The target was holo-[acyl-carrier-protein] synthase from Clostridium tetani.

Target sequence: MILGIGIDIIEIIRIKNAIERNSKFMKRVFTEKEIKYFEKINFRHESIAGRFAAKEAIVKALGTGFRNMKITDIEVINDKVGKPLVELKGGALEKIKVYKDVKIHLSISHNRDNAIAYSIIEGECI

Starting minibinder sequence: MVVDRIHDILDEYAPDLPSSDRFLLLLMAVDDDDPALSERQIREEGKDAGLSDELIEKLVKPVQ

Predicted structure:
Amino acid sequence: MILGIGIDIIEIIRIKNAIERNSKFMKRVFTEKEIKYFEKINFRHESIAGRFAAKEAIVKALGTGFRNMKITDIEVINDKVGKPLVELKGGALEKIKVYKDVKIHLSISHNRDNAIAYSIIEGECI
Amino acid sequence: MVVDRIHDILDEYAPDLPSSDRFLLLLMAVDDDDPALSERQIREEGKDAGLSDELIEKLVKPVQ
């Protein structure tokens, strides 16, 4: 069954400004695996904004708000063909332990000015 | 926690704030190692989000 749905849109310039304003932004928002990915694509701001939007969409789909977890508890990585995959850790993982067979779907898109992400969380009640 | 305080202030004083602005503000508030940097970012993100100066001051004040 669908446990939750989340969508987020963000202006890429907002992410660019946040990165420039706070030298710790990348490490506060992203895991080391995610940062290594961004290094490979030369820290393109549209891609970073897409992953930021993805984390917010997943938080919305969890339905508990950004409470009792870290944003780095959500990790978005690419498979071999570039499809984003989601891994939950720590406090984010704890929020889904009451369910079984949990699957997190994610889609990310951007244009010149905005990035959008959409997430569906599926699972079964225990 | 600082995140909970910011949630509560925004829920009371800016309930219609777009979720992306709320999310950026929450993330800027989580840096315990550099409160001055966090304060500056909250001020700048709050200004970009259209928050009043009064509300921005509520967000940056430490919890008593």

All structures here were modelled, and every effect on binding is a prediction drawn from them rather than a measurement.

The first design carried Arg40Met, in the binder's third helix, and its predicted binding was essentially unchanged. The arginine had hydrogen-bonded to the backbone of target Arg21, whereas the methionine could not be placed with confidence. That bond apparently contributed little. The starting sequence remained the template, the best design so far, on which new mutations were made and judged.

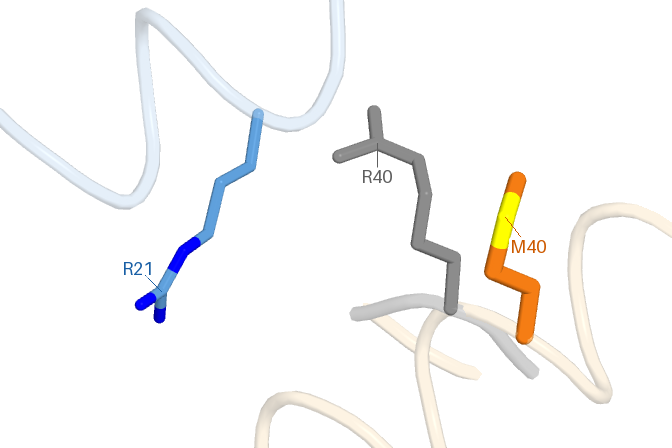
Arg40Met beside target Arg21, with the old side chain in gray, the new one in orange and the target's residues in blue. These views use one predicted model apiece and draw its polar contacts as dashes; a bond that most other predictions lack is treated as absent in the text.

Phe23Tyr, in the second helix, was neither favored nor disfavored by the calculation. The phenylalanine had rested against target Phe52, Glu56, Val59, Phe66 and Ile71, a largely hydrophobic patch that includes a carboxylate. Tyrosine kept only the Glu56 and Phe66 contacts, and binder Asp4 lost its salt bridge to target Arg67. New packing by binder Leu24 and Met28 may have compensated.

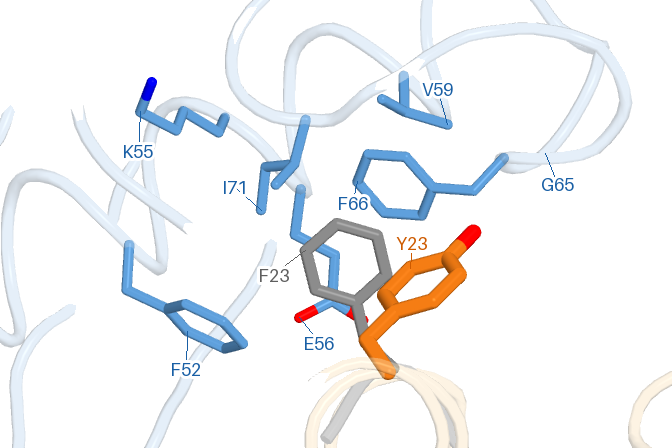
Phe23Tyr among target Phe52, Glu56, Val59, Phe66 and Ile71.

With Leu26Pro, also in the second helix, the modelled interaction stayed about the same. The leucine had only grazed target Phe66, and the proline only grazed target Arg28. Proline tends to disturb helices, but the gains and losses among the binder's other contacts seem to have balanced out.

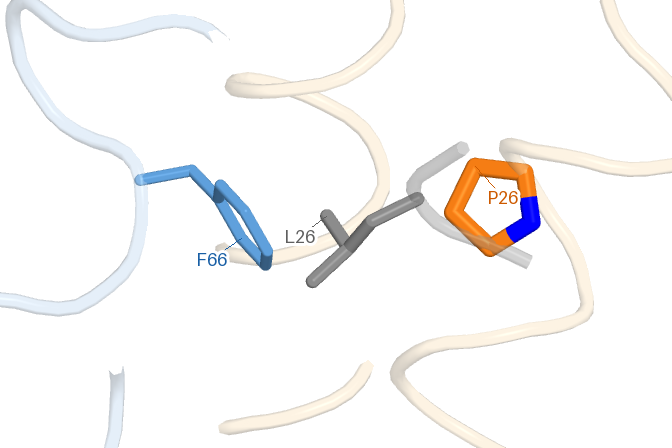
Leu26Pro near target Phe66.

Leu37Trp and Asp48Asn, made together in the third helix, had a neutral predicted effect. Where the leucine had hardly reached the target, tryptophan lay against its Asn22, Lys24 and Arg28, and binder Asp34 gained a salt bridge to that lysine. Asparagine, however, gave up the aspartate's salt bridge to target Arg21. The mutations may have offset each other, or neither may have mattered much.

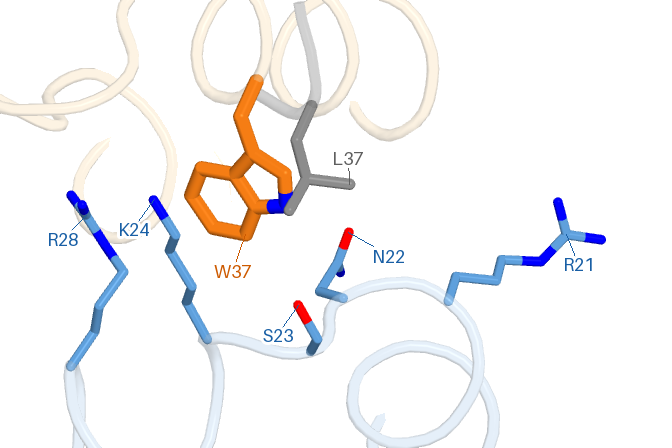
Leu37Trp with target Arg21, Asn22, Lys24 and Arg28.

Glu45Gln, in the third helix, left predicted binding about where it was. The glutamate had formed salt bridges with target Arg14 and Arg21, while the neutral amide merely brushed Arg14. The contacts do not explain why this loss cost so little. The starting sequence was still the template.

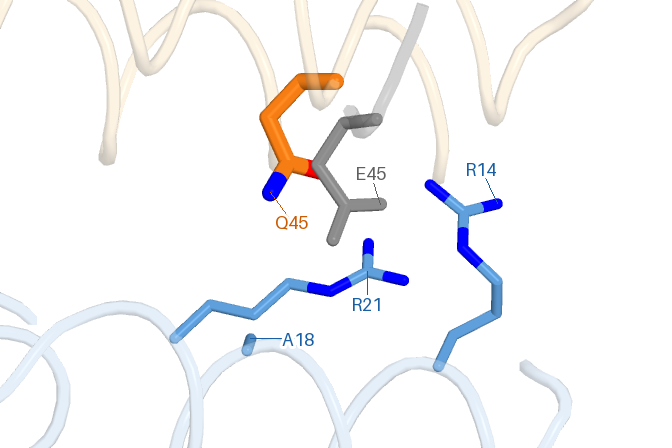
Glu45Gln beside target Arg14, Ala18 and Arg21.

The Phe23Arg design was predicted to bind far more tightly. Arginine kept the ring's packing against target Phe52, Glu56 and Phe66 and added a salbridge-forming charge that paired with Glu56. Around it, binder His7 and Ser19 gained packing on target Phe66, and binder Ser20 traded a backbone hydrogen bond to target Glu56 for a hydrogen bond to target Asp8. Arginine probably suited this mixed patch because its long stem could lie along the aromatic rings while its tip met the carboxylate. This design became the template.

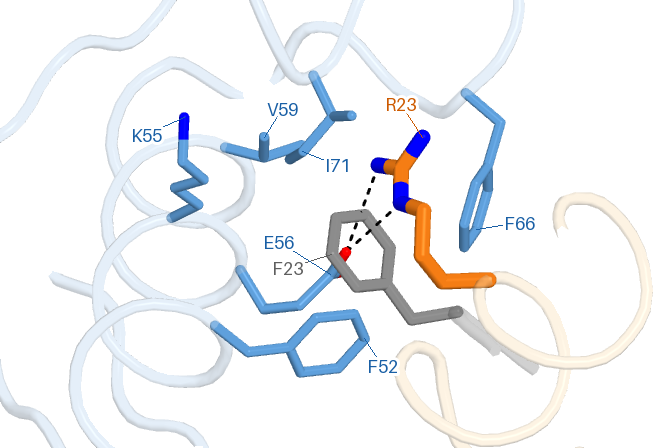
Phe23Arg among target Phe52, Glu56, Val59, Phe66 and Ile71.

Combining Leu24Phe in the second helix with Val30Thr in the following loop made the modelled interaction weaker. Phenylalanine kept the leucine's contacts with target Arg14, Phe25 and Phe52 and also reached Ile10, Ile15 and Ala18, while threonine preserved a backbone hydrogen bond to target Arg28. Binder Asp48 stopped packing against target Arg14. The larger ring may have crowded the site, but its effect could not be separated from the threonine's.

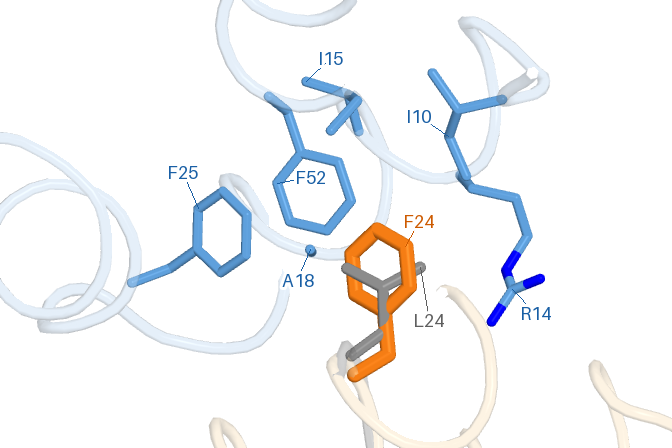
Leu24Phe surrounded by target Ile10, Arg14, Ile15, Ala18, Phe25 and Phe52.

For Val30Glu, the predicted effect was positive. Valine had held target Arg28 only through a backbone hydrogen bond. Glutamate retained that bond, lay against the arginine and formed a salt bridge with it, and binder Leu26 gained packing on target Phe66. A longer, acidic side chain seems to have made use of a positive charge that valine could not pair with. The mutation joined Phe23Arg in the template.

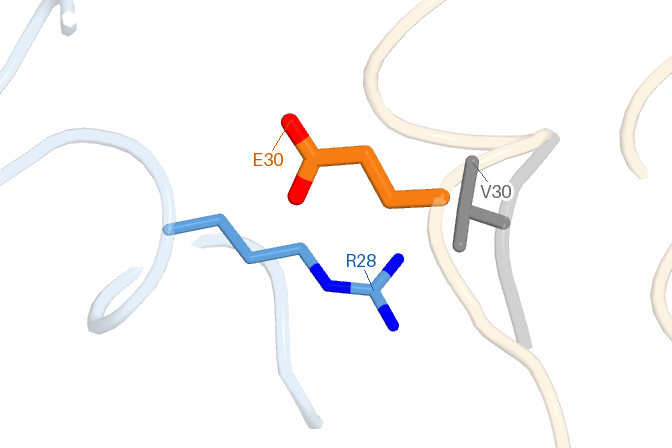
Val30Glu next to target Arg28.

Glu44Trp, in the third helix, was disfavored by the calculation. Both side chains packed against target Arg21, but only glutamate could form a salt bridge with it. The binder's second helix also lost contacts, including the hydrogen bond from Ser19 to target Glu56 and the packing of Leu27 on target Phe25, so the missing charge pair may have been only part of the cost.

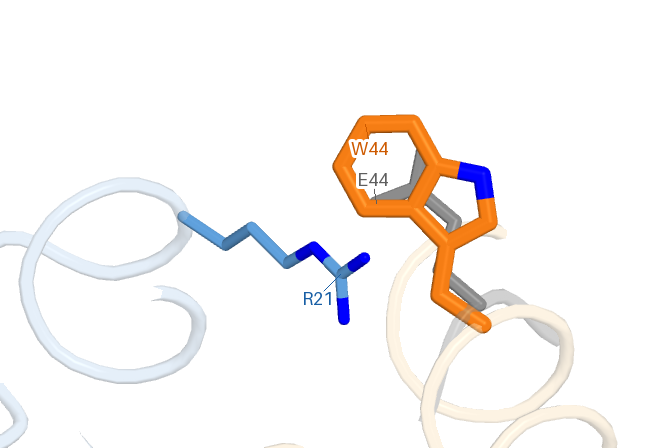
Glu44Trp next to target Arg21.

A design with Leu27Gln in the second helix and Glu45Tyr in the third was predicted to bind far more weakly. The leucine had packed against target Phe25, Arg28 and Val29; glutamine kept only the Val29 contact and a backbone hydrogen bond to Arg28. Tyrosine replaced the salt bridges to target Arg14 and Arg21 with packing on Ala18 and Arg21 and a hydrogen bond to the Ala18 backbone. Binder Glu30 also lost its salt bridge to target Arg28, though binder Asp31 gained one. Reduced hydrophobic contact and lost charge pairing were both plausible causes, and neither mutation was tested alone.

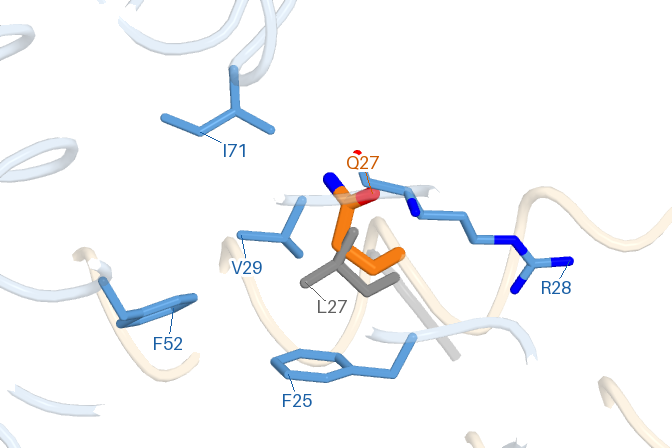
Leu27Gln with target Phe25, Arg28, Val29, Phe52 and Ile71.

Arg23Tyr had a large negative predicted effect. Tyrosine still touched target Phe52, Phe66 and Ile71 but no longer engaged Glu56, and binder His7, Ser19 and Arg22 all lost their packing on target Phe66. This agreed with the earlier tie between tyrosine and phenylalanine, neither of which could offer the carboxylate a positive charge.

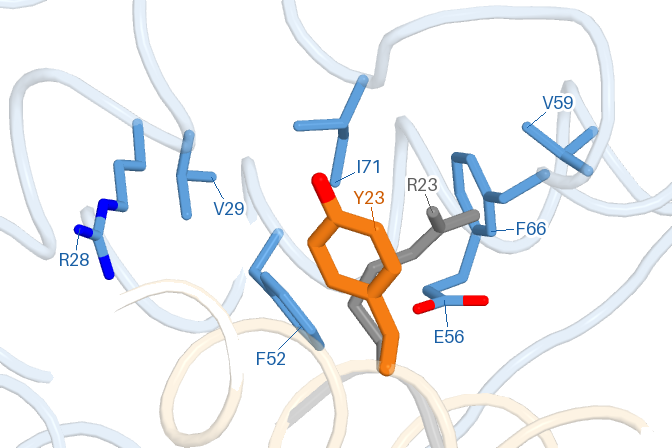
Arg23Tyr among target Phe52, Glu56, Phe66, Ile71 and their neighbors.

With Glu45Asn, the modelled interaction got weaker. The salt bridges to target Arg14 and Arg21 gave way to a hydrogen bond to Arg21, and binder Ser19, Leu27 and Glu30 lost contacts too. Since glutamine had been tolerated here, loss of charge alone was an incomplete explanation; the shorter side chain or the changed template may have mattered.

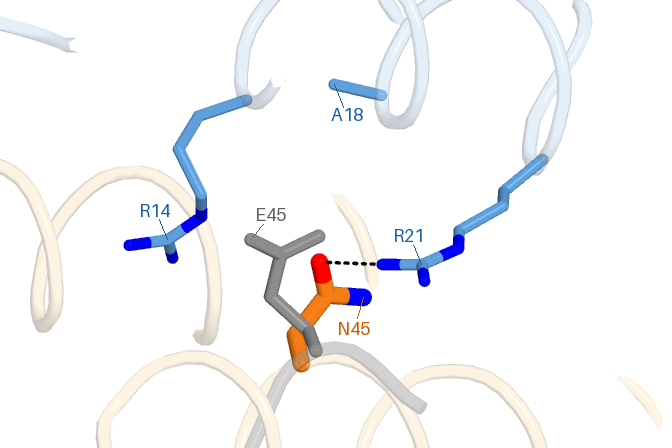
Glu45Asn beside target Arg14, Ala18 and Arg21.

The Arg23Lys design was predicted to bind more weakly. Lysine preserved the positive charge and the packing against target Phe52, Glu56, Phe66 and Ile71, yet it formed no salt bridge with Glu56. Binder His7, Ser19 and Arg22 again came away from target Phe66. The site appeared to need arginine's reach or its broad guanidinium group as well as its charge.

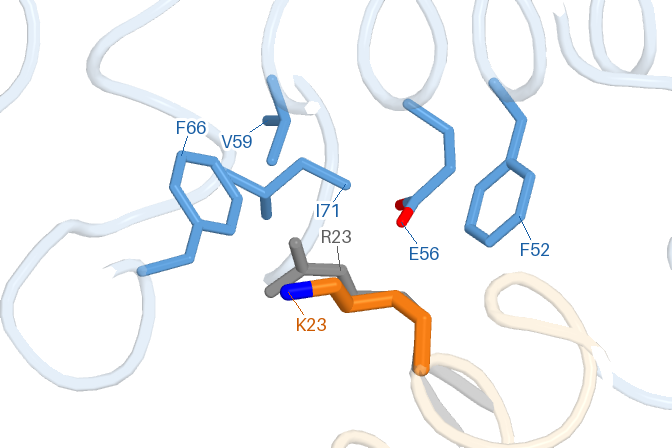
Arg23Lys with target Phe52, Glu56, Val59, Phe66 and Ile71.

Arg23Met was strongly disfavored by the calculation. Methionine, which resembles arginine's stem, lay against target Phe52, Glu56 and Phe66, but the salt bridge disappeared, along with the same supporting contacts on Phe66. Flexible hydrophobic packing alone was apparently not enough.

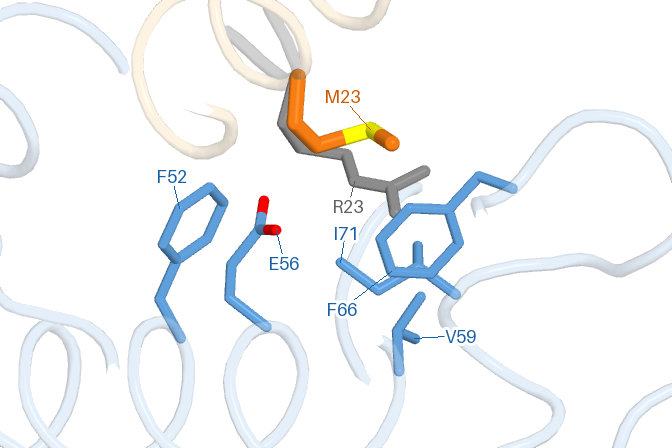
Arg23Met with target Phe52, Glu56, Val59, Phe66 and Ile71.

When Glu30Ala was paired with Asp48Ile, the predicted effect was negative. Alanine kept the backbone hydrogen bond to target Arg28 but lost the packing and salt bridge. Isoleucine still lay against target Arg14 but could not pair with target Arg21. The result fitted the earlier gain from binder Glu30, although the cost could not be divided between the mutations. The template still carried only Phe23Arg and Val30Glu.

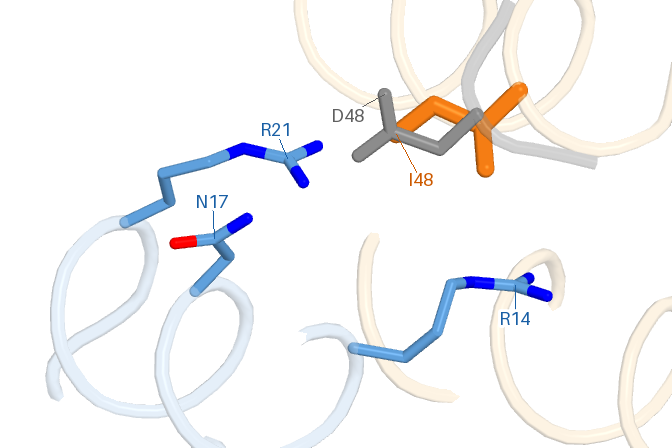
Asp48Ile near target Arg14, Asn17 and Arg21.

His7Gln in the first helix and Gln41Leu in the third together made the modelled interaction stronger. The new glutamine packed against target Arg67, where histidine had touched both Phe66 and Arg67. Leucine kept the packing on target Arg21 and Asn22 but lost the hydrogen bonds to them. A nonpolar side chain may have suited the stem of that arginine, but the contacts showed no clear source for the gain, and neither mutation could be credited alone. Both were carried into the template.

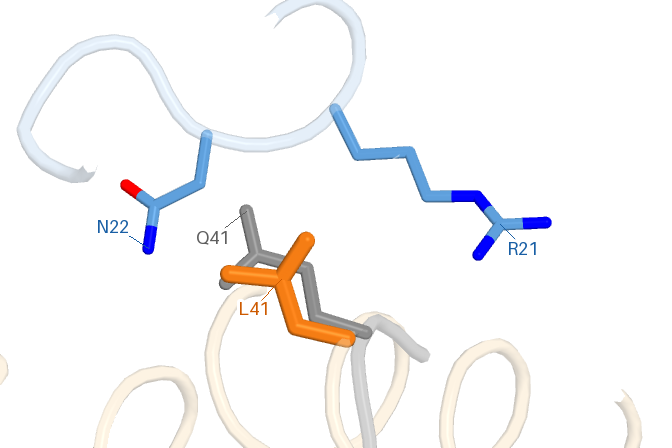
Gln41Leu beside target Arg21 and Asn22.

The design combining Arg5Glu, in the first helix, with Glu44Trp was favored by the calculation. Neither residue at binder position 5 made lasting contact with the target. Tryptophan again packed against target Arg21 without the glutamate's salt bridge, and binder Glu45 also lost its bridge to that arginine, so the contacts did not explain the gain. Glu44Trp alone had been disfavored on an earlier template. The difference could have come from Arg5Glu making the binder more negative toward an arginine-rich surface, or from binder Leu41 now lying a helical turn from the tryptophan. Both mutations entered the template.

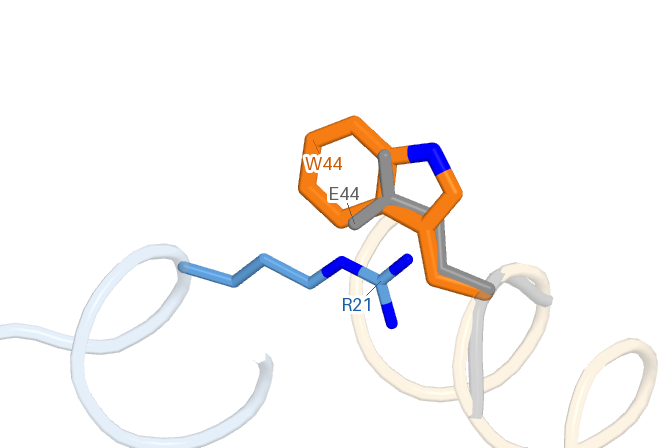
Glu44Trp alongside target Arg21.

Arg23Lys, repeated on this template, had a strongly negative predicted effect. As before, lysine touched target Phe52, Glu56, Phe66 and Ile71 without forming the salt bridge. Binder Arg22 and Leu26 lost their packing on target Phe66, as did binder Leu27 on target Arg28, suggesting that the arginine helped seat the rest of its helix.

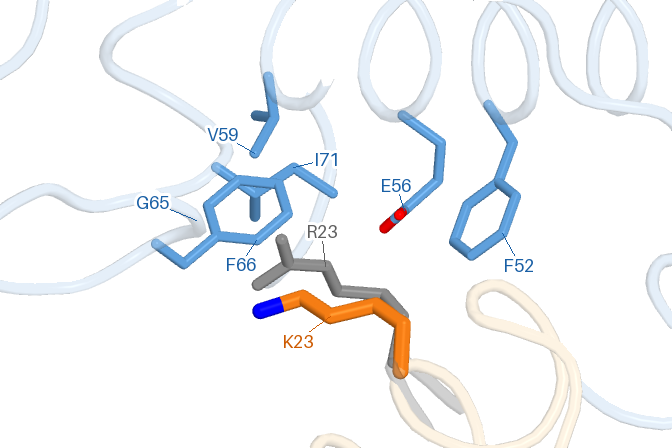
Arg23Lys among target Phe52, Glu56, Val59, Gly65, Phe66 and Ile71.

With Arg23Ile, the binder was predicted to bind far more weakly. The short, branched side chain reached target Phe52, Glu56 and Phe66 but offered no charge, and binder Arg22 and Leu26 again lost hold of target Phe66. Salt bridges gained from binder Asp33 to target Lys24 and from binder Glu45 to target Arg21 apparently could not make up for it.

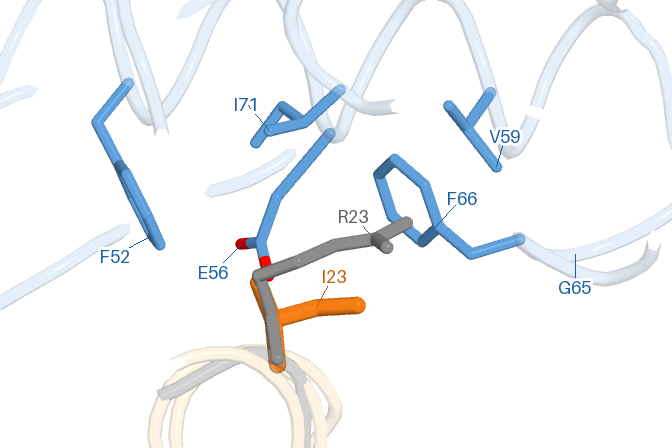
Arg23Ile among target Phe52, Glu56, Val59, Gly65, Phe66 and Ile71.

The best design overall was the template carrying Arg5Glu, His7Gln, Phe23Arg, Val30Glu, Gln41Leu and Glu44Trp. It was predicted to bind far more tightly than the starting sequence, and its interface was modelled with confidence.

Final sequence: MVVDEIQDILDEYAPDLPSSDRRLLLLMAEDDDDPALSERLIRWEGKDAGLSDELIEKLVKPVQ

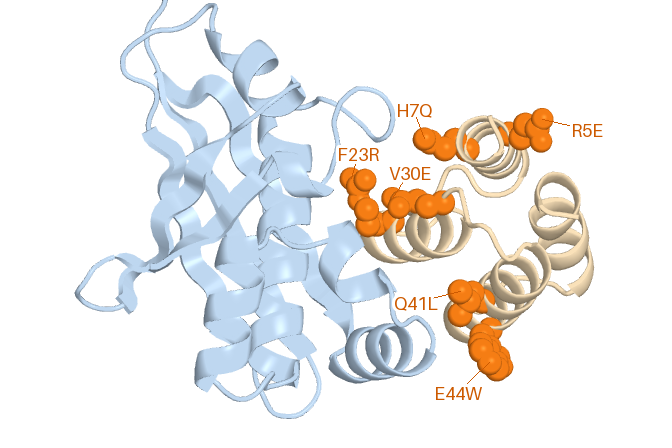
The whole final complex, with the target in pale blue, the binder in pale orange and the side chains that differ from the start as orange spheres.

Above all, the predictions favored arginine at binder position 23, packed against target Phe52 and Phe66 and paired with target Glu56. They also favored glutamate at position 30, facing target Arg28. Hydrophobic side chains on the second helix filled out the interface: binder Leu24 and Leu27 shared target Phe25, binder Leu26 lay on target Phe66, and binder Met28 on target Ala18. Binder Ser19 and Ser20 supplied hydrogen bonds to target Asp8.

Around this core, the favored design met the target's basic residues with acids. Binder Asp8 and Asp11 paired with target Arg67, binder Asp21 and Glu45 with target Arg14, binder Asp32 with target Lys24 and Arg28, and binder Asp48 with target Arg21. The binder's Gln7 with Leu41, and Glu5 with Trp44, were supported only as pairs.

The calculations argued against replacing binder Arg23, even with lysine, against asparagine at position 45, and against introducing Trp44 without its accompanying mutations. Phenylalanine at 24, glutamine at 27, tyrosine at 45 and the joint removal of the acids at 30 and 48 also appeared in disfavored designs, although their individual costs remained unknown.